A surface crowded with lysine and arginine, yet interrupted by leucines and aromatic rings, poses a chemical problem: a binder must cover the greasy patches while accommodating the charges beside them. Here that surface belongs to a DUF3106 domain-containing protein from Thiolapillus, and its partner is a 66-residue minibinder with two helices.

Target sequence: MKCLNLTLPVLLILTLCNQPLWAEESIAWDSLKPQQQKLLWSIKDRWESFSPEKQRLLSTGAKRWQNMTPEQRARAKKNLARWKRMTPEQRNKLKQQLKKFKSLPPEKRQLLRERKEWFQNLPPKRKQELRKRWNQMTPAEKRRFLKKQSQHQSKRTP

Starting binder: MDEEAIEAMEEGVEQFEVFEEEYEELKKSGASKKAKKPIKALLKIAMEMIFSAQQKINFLNFELFL

Predicted structure:
Amino acid sequence: MKCLNLTLPVLLILTLCNQPLWAEESIAWDSLKPQQQKLLWSIKDRWESFSPEKQRLLSTGAKRWQNMTPEQRARAKKNLARWKRMTPEQRNKLKQQLKKFKSLPPEKRQLLRERKEWFQNLPPKRKQELRKRWNQMTPAEKRRFLKKQSQHQSKRTP
Amino acid sequence: MDEEAIEAMEEGVEQFEVFEEEYEELKKSGASKKAKKPIKALLKIAMEMIFSAQQKINFLNFELFL
């Protein structure tokens, strides 16, 4: 069976070429900036046990605080208050919505890009009018409108 | 902008899950408030990204009817 020897080398070469997909590099604790280390200090002892993907998510999140504007930091504080007011049931509902959005299909992402391009190509006066009308709507009106829009799109989009 | 909002939502969701997991682990292990506070702050940041991105996406969806 001489064919087995020929196929094994080809398979090994193809496996090695696909290595970057699974060979994410770990992030050394000491390579983090001081501000990242300050935010993550309480999990330092477990840092080396985390997967490279988890290390990446933690480090990029910790880096974001450093780059936030005062307005963004103020909104982050308001979101803490919002989170603290949530019941366990409301928090679970939010987690379910986040999981659903994480798996957003490419078709829906493309629809959002098309709407951005459409809006960007509107005359400046038209853009201003749309933003004014949106800002004048109450939260209840916005929710009702978005529910109606989502229902309408699902029926018309292939 | 839309690409930034979509990417921010996706990354914010992933980070929210990881930060909440670590926050709950610290609670379970009996960690002090001082130990939990920085991780809680990171959770707030992930939520701010999520809500901000959702607001931008909602506005773009609104544009179709005006």
């Amino acid at each position: 069976m001489k064919c087995l020897n020929l196929t094994l080398p080809v398979l090994l070469i193809l496996t090695l070429c696909n290595q970057p997909l699974w060979a994410e590099e770990s992030i050394a604790w000491d390579s983090l900036k001081p501000q990242q280390q300050k935010l993550l200090w309480s999990i330092k002892d477990r840092w080396e046990s985390f997967s490279p993907e988890k290390q990446r998510l933690l480090s990029t999140g910790a880096k974001r605080w450093q780059n936030m504007t005062p307005e963004q930091r103020a909104r982050a504080k308001k979101n803490l208050a919002r989170w603290k007011r949530m019941t366990p049931e409301q928090r679970n509902k939010l987690k379910q919505q986040l999981k659903k959005f994480k798996s957003l299909p490419p078709e829906k992402r493309q629809l959002l890009r098309e709407r951005k391009e459409w809006f960007q190509n509107l005359p400046p006066k038209r853009k201003q009018e749309l933003r004014k009308r949106w800002n004048q709507m109450t939260p209840a009106e916005k929710r009702r409108f978005l529910k109606k829009q989502s229902q309408h799109q699902s029926k018309r989009t292939p | 902008m839309d690409e930034e909002a979509i990417e921010a939502m996706e990354e914010g969701v992933e980070q929210f899950e990881v930060f909440e997991e670590e926050y709950e682990e610290l609670k379970k292990s009996g960690a002090s408030k001082k130990a939990k506070k920085p991780i809680k702050a990171l959770l707030k940041i992930a939520m701010e990204m999520i809500f901000s991105a959702q607001q931008k996406i909602n506005f773009l969806n609104f544009e179709l009817f005006l």

Every structure and outcome here is computed, with no laboratory measurement behind it. Each trial makes a change to the reference, meaning the best binder so far, and is judged against it.

## Trial 1: F51Y

Problem: Is F51Y a change I would regret ordering?

Solution: Not really; predicted binding is about the same. In the binder's second helix, Phe51 rests against target Asn79, Arg82 and Leu94. The more polar tyrosine keeps only Asn79, suggesting that the other contacts are dispensable. Phe51 stays.

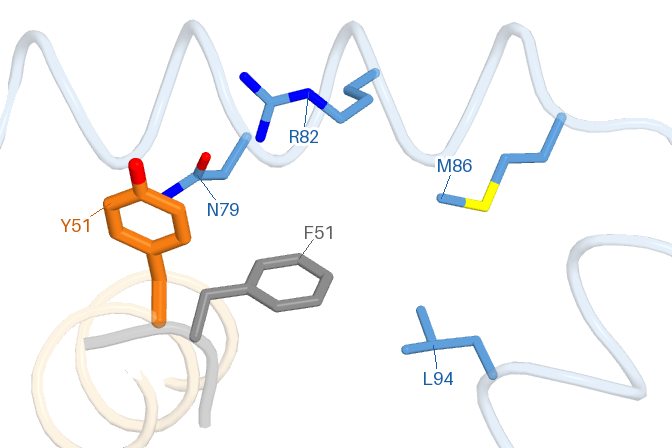
F51Y with target Asn79, Arg82 and Leu94, showing the old side chain in gray, the new in orange and target residues in blue. In every panel, a dashed line is a polar contact in that particular model; the description keeps to bonds found in a majority of the models.

## Trial 2: I45S

Problem: What does I45S do to affinity for the target?

Solution: It raises predicted affinity. Ile45, in the binder's second helix, lies against target Arg64, Trp65 and Met68. Serine keeps Trp65 and hydrogen-bonds to the backbone of target Gly61, while binder Leu43 gains contact with target Leu80. A small polar group may fit better this close to the target's backbone. I45S joins the reference.

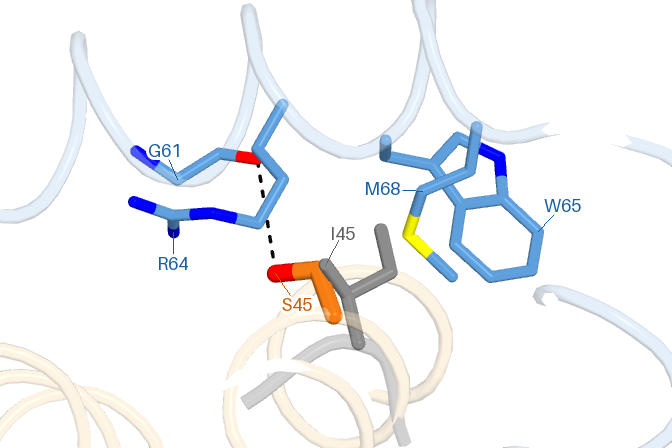
I45S with target Gly61, Arg64, Trp65 and Met68.

## Trial 3: E4D

Problem: With E4D, would the binder hold on more firmly?

Solution: No, its modelled grip is about as firm as before. Binder Glu4, early in the first helix, only grazes target Lys116. The shorter aspartate forms a salt bridge with target Arg113, perhaps too exposed to water to add much. Glu4 is kept.

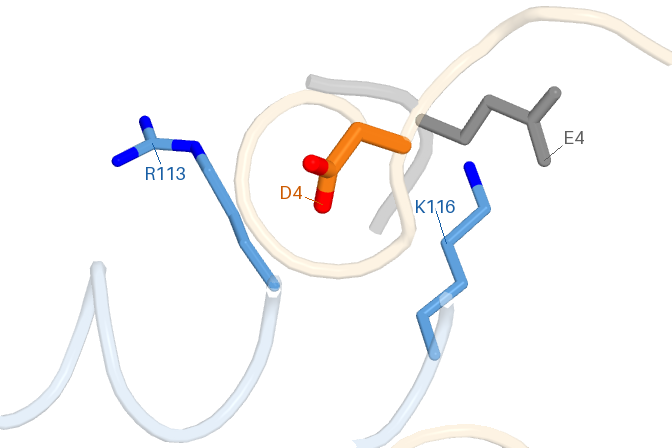
E4D with target Arg113 and Lys116.

## Trial 4: E63L

Problem: How does E63L alter the interaction?

Solution: It leaves the predicted strength essentially unaltered. Near the end of the second helix, binder Glu63 touches target Trp118 and Phe119. Leucine keeps Phe119 and makes a backbone hydrogen bond with target Arg115, but binder Ile6 and Ile57 lose target Leu112. Gains and losses may cancel, and the reference stands.

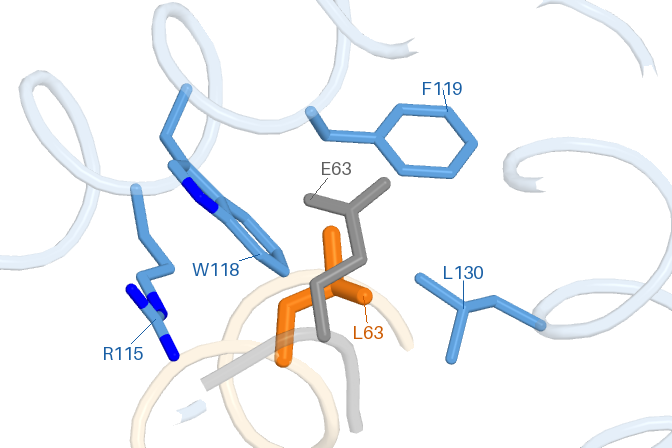
E63L with target Arg115, Trp118 and Phe119.

## Trial 5: V13F

Problem: Is the V13F variant worth pursuing?

Solution: Yes, it is predicted to bind better. In the first helix, binder Val13 meets target Leu98 and Lys102. Phenylalanine gives up Lys102, keeps Leu98 and reaches target Trp83, Leu94 and Lys95. A flat ring plausibly fills space that valine cannot reach. V13F is carried forward with I45S.

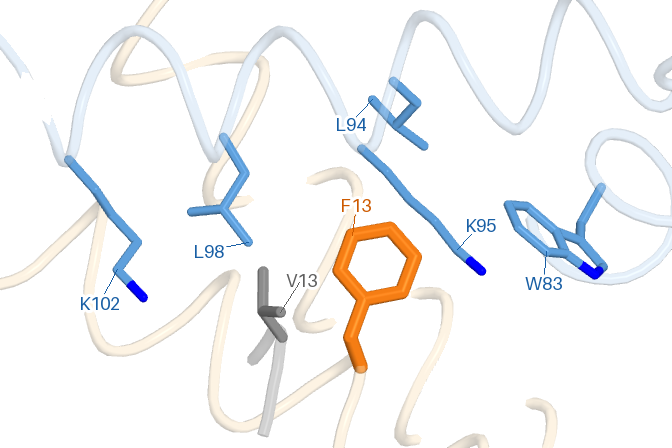
V13F with target Trp83, Leu94, Lys95, Leu98 and Lys102.

## Trial 6: N58E

Problem: Does N58E compromise recognition of the target?

Solution: No, computed recognition is largely unaffected. Binder Asn58, in the second helix, hydrogen-bonds to target Gln97 and leans on target Trp134 and Leu146. Glutamate loses the bond but preserves the packing, so that bond appears inessential. Asn58 remains.

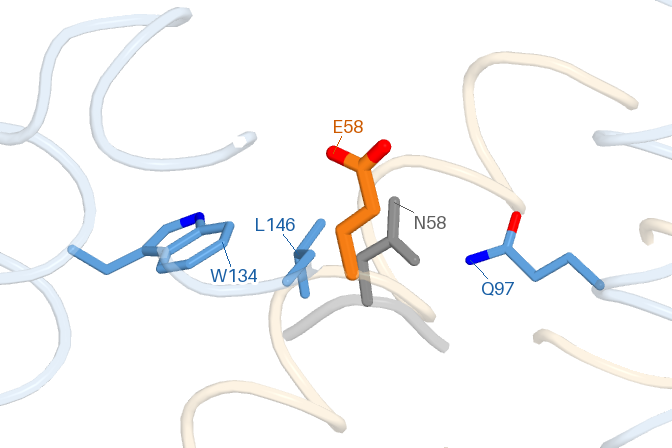
N58E with target Gln97, Trp134 and Leu146.

## Trial 7: E11Q

Problem: Would I regret ordering E11Q?

Solution: Not really; expected binding hardly moves. Binder Glu11, in the first helix, pairs with the positive charge of target Arg56. Neutral glutamine finds no lasting partner, which suggests that the salt bridge contributes little. The reference keeps Glu11.

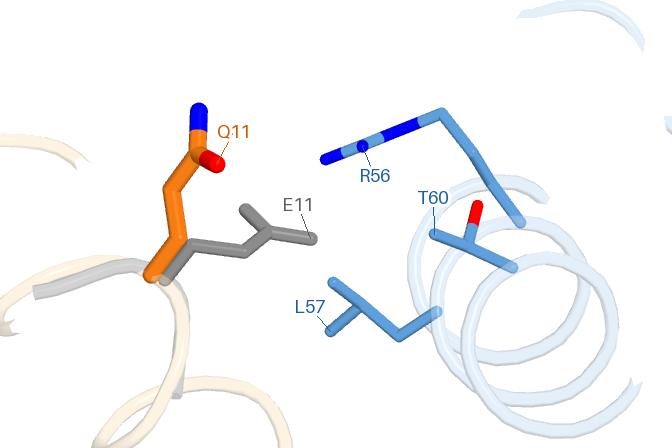
E11Q with target Arg56, Leu57 and Thr60.

## Trial 8: F13H

Problem: What does F13H do to affinity?

Solution: Nothing meaningful; predicted affinity holds steady. Binder Phe13 sits among target Trp83, Leu94, Lys95 and Leu98, whereas histidine retains only Lys95. The contacts do not explain this tolerance, though having a ring here may matter more than how greasy it is. Phe13 stays.

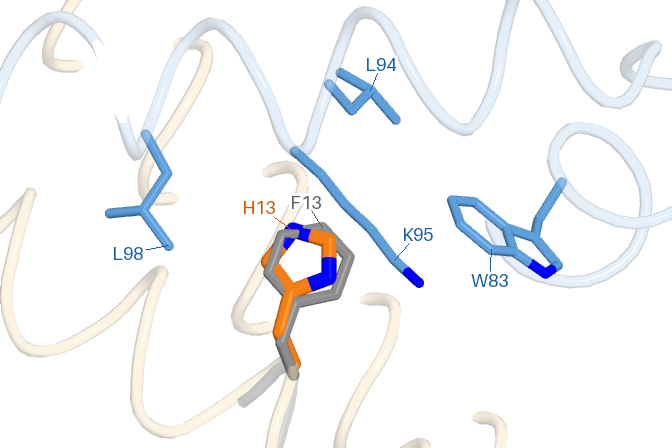
F13H with target Trp83, Leu94, Lys95 and Leu98.

## Trial 9: L64W

Problem: Would L64W give the binder a firmer hold?

Solution: No, the modelled hold is much the same. Late in the second helix, binder Leu64 contacts target Leu111, Leu112 and Arg115. Tryptophan keeps Leu111 and Arg115, and its extra bulk finds no new partner. Leu64 is retained.

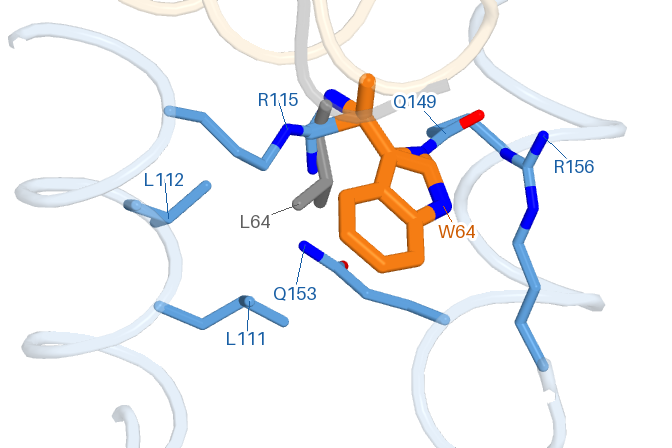
L64W with target Leu111, Leu112 and Arg115.

## Trial 10: L66Y

Problem: How does L66Y affect the interaction?

Solution: Its computed strength is practically unaltered. Leu66, the binder's terminal loop residue, touches target Leu130. Tyrosine preserves this, adds packing and a hydrogen bond with target Arg133, and makes a backbone hydrogen bond with target Arg115. A mobile chain end may profit little from such bonds. Leu66 stays.

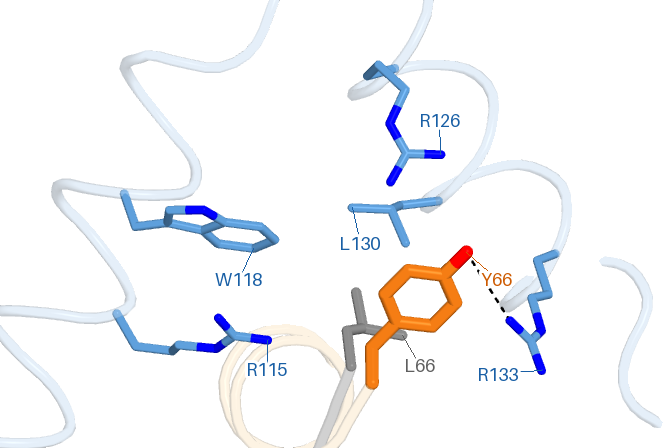
L66Y with target Arg115, Leu130 and Arg133.

## Trial 11: K44E

Problem: Is the K44E variant worth pursuing?

Solution: Not for binding, which is predicted to stay level. In the second helix, binder Lys44 lies along target Trp65, Ala76, Lys77 and Leu80. Glutamate keeps all but Trp65 and forms no salt bridge with Lys77. The side chain's carbon stem may count for more than its charge. Lys44 remains.

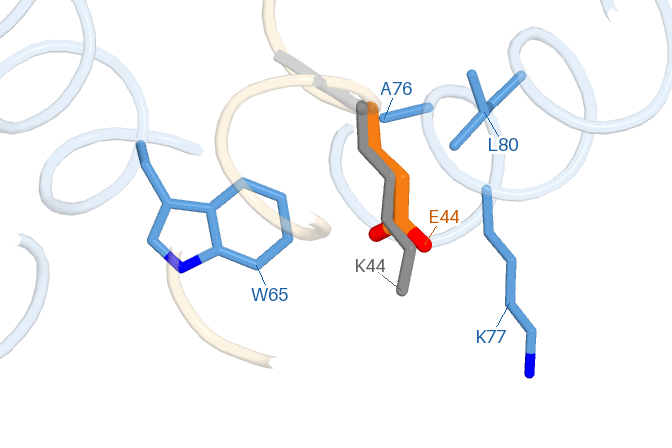
K44E with target Trp65, Ala76, Lys77 and Leu80.

## Trial 12: E63L

Problem: Does E63L compromise recognition in the present reference?

Solution: No, predicted recognition improves. Both binder Glu63 and its replacement touch target Phe119 and make a backbone hydrogen bond with target Arg115, so the contacts offer no explanation. Leucine may be easier than a charged group to shield from water beside an aromatic ring. The same change is neutral in trial 4, where the reference lacks only V13F, so its benefit appears to depend on that background. E63L joins the reference.

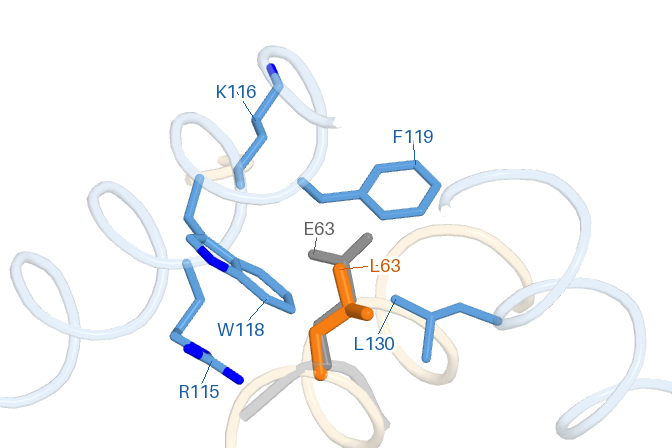
E63L with target Arg115, Trp118 and Phe119.

## Trial 13: E21F

Problem: Is E21F an order I would regret?

Solution: Not really; modelled binding is similar. Binder Glu21, in the first helix, forms a salt bridge with target Lys54, which phenylalanine merely brushes. Neighbouring binder Glu22 also pairs with that lysine and may cushion the loss. Glu21 is kept.

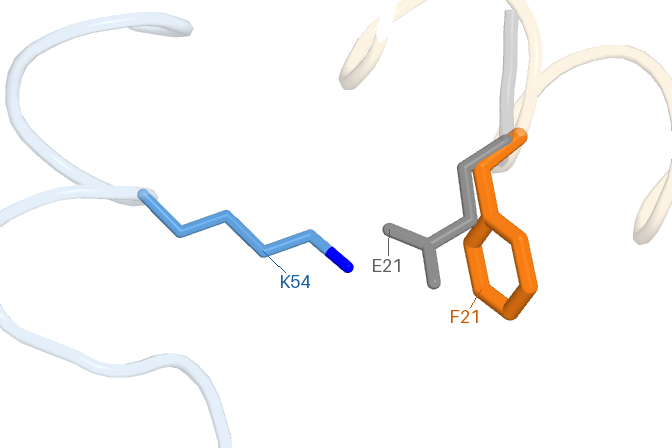
E21F with target Lys54.

## Trial 14: E3D

Problem: What does E3D do to affinity?

Solution: Very little; expected affinity holds steady. At the start of the first helix, binder Glu3 bridges to target Arg109 and Arg113. Aspartate has the same charge but less reach, and only skims Arg109. These peripheral ion pairs seem expendable. Glu3 stays.

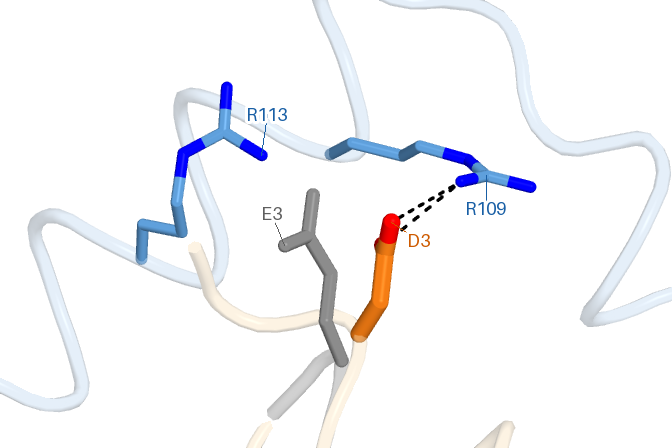
E3D with target Arg109 and Arg113.

## Trial 15: I6L

Problem: With I6L, would the binder grip more firmly?

Solution: No, the predicted grip is about equal. Binder Ile6, in the first helix, nestles against target Phe101 and Lys102. The similarly greasy leucine keeps both and adds target Leu98, while binder Glu3 loses its salt bridge to target Arg109. Ile6 remains.

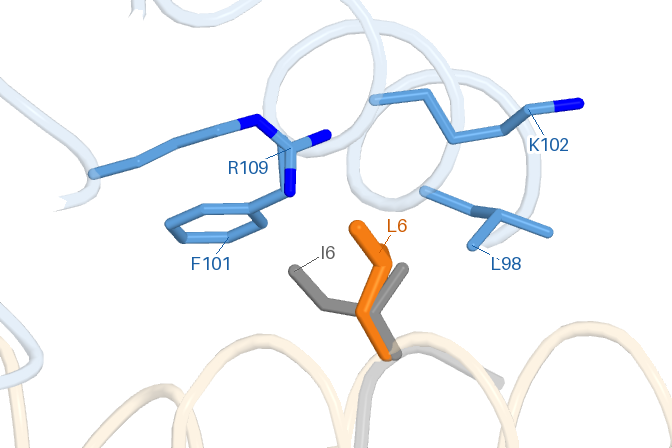
I6L with target Leu98, Phe101, Lys102 and Arg109.

## Trial 16: E11F

Problem: Does E11F compromise recognition of the target?

Solution: No, modelled recognition is about the same. Binder position 11 trades its salt bridge with target Arg56 for nonpolar contact with target Leu57. Since glutamate, glutamine and phenylalanine fare alike, the position seems permissive. The reference stands.

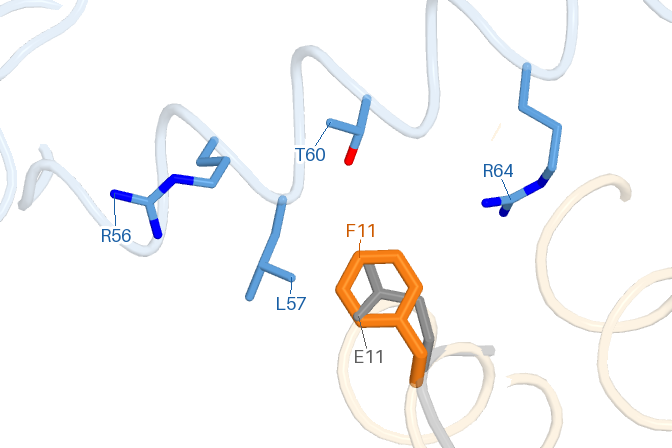
E11F with target Arg56 and Leu57.

## What this target wants

The best design overall is I45S+V13F+E63L, predicted to bind far better than the start.

Final binder: MDEEAIEAMEEGFEQFEVFEEEYEELKKSGASKKAKKPIKALLKSAMEMIFSAQQKINFLNFLLFL

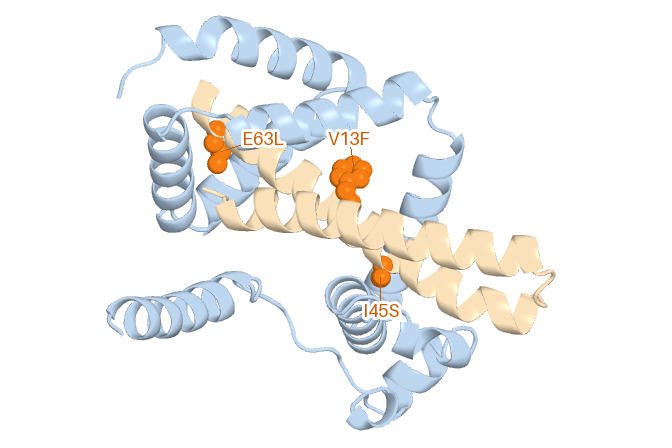
The final complex, with the target pale blue, the binder pale orange and the side chains of I45S+V13F+E63L as orange spheres.

The predictions favor a small polar side chain at binder position 45, beside target Trp65. Serine there hydrogen-bonds to target Gly61 or, in the final model, Arg64. At binder position 13 they favor a ring near target Lys95, with histidine doing about as well as phenylalanine. With Phe13 present, they favor nonpolar leucine at binder position 63, against target Phe119.

The modelled interface also rests on binder Phe16 and Met47 against target Trp83, and binder Phe59 and Phe62 against target Trp134, although these positions go untested.

The predictions argue against bulky isoleucine at binder position 45, short valine at 13 and, alongside Phe13, glutamate at 63. They also caution against chasing salt bridges simply because the target is rich in positive charge: adding one at binder position 4, or removing those at 3, 11 or 21, leaves expected binding about the same.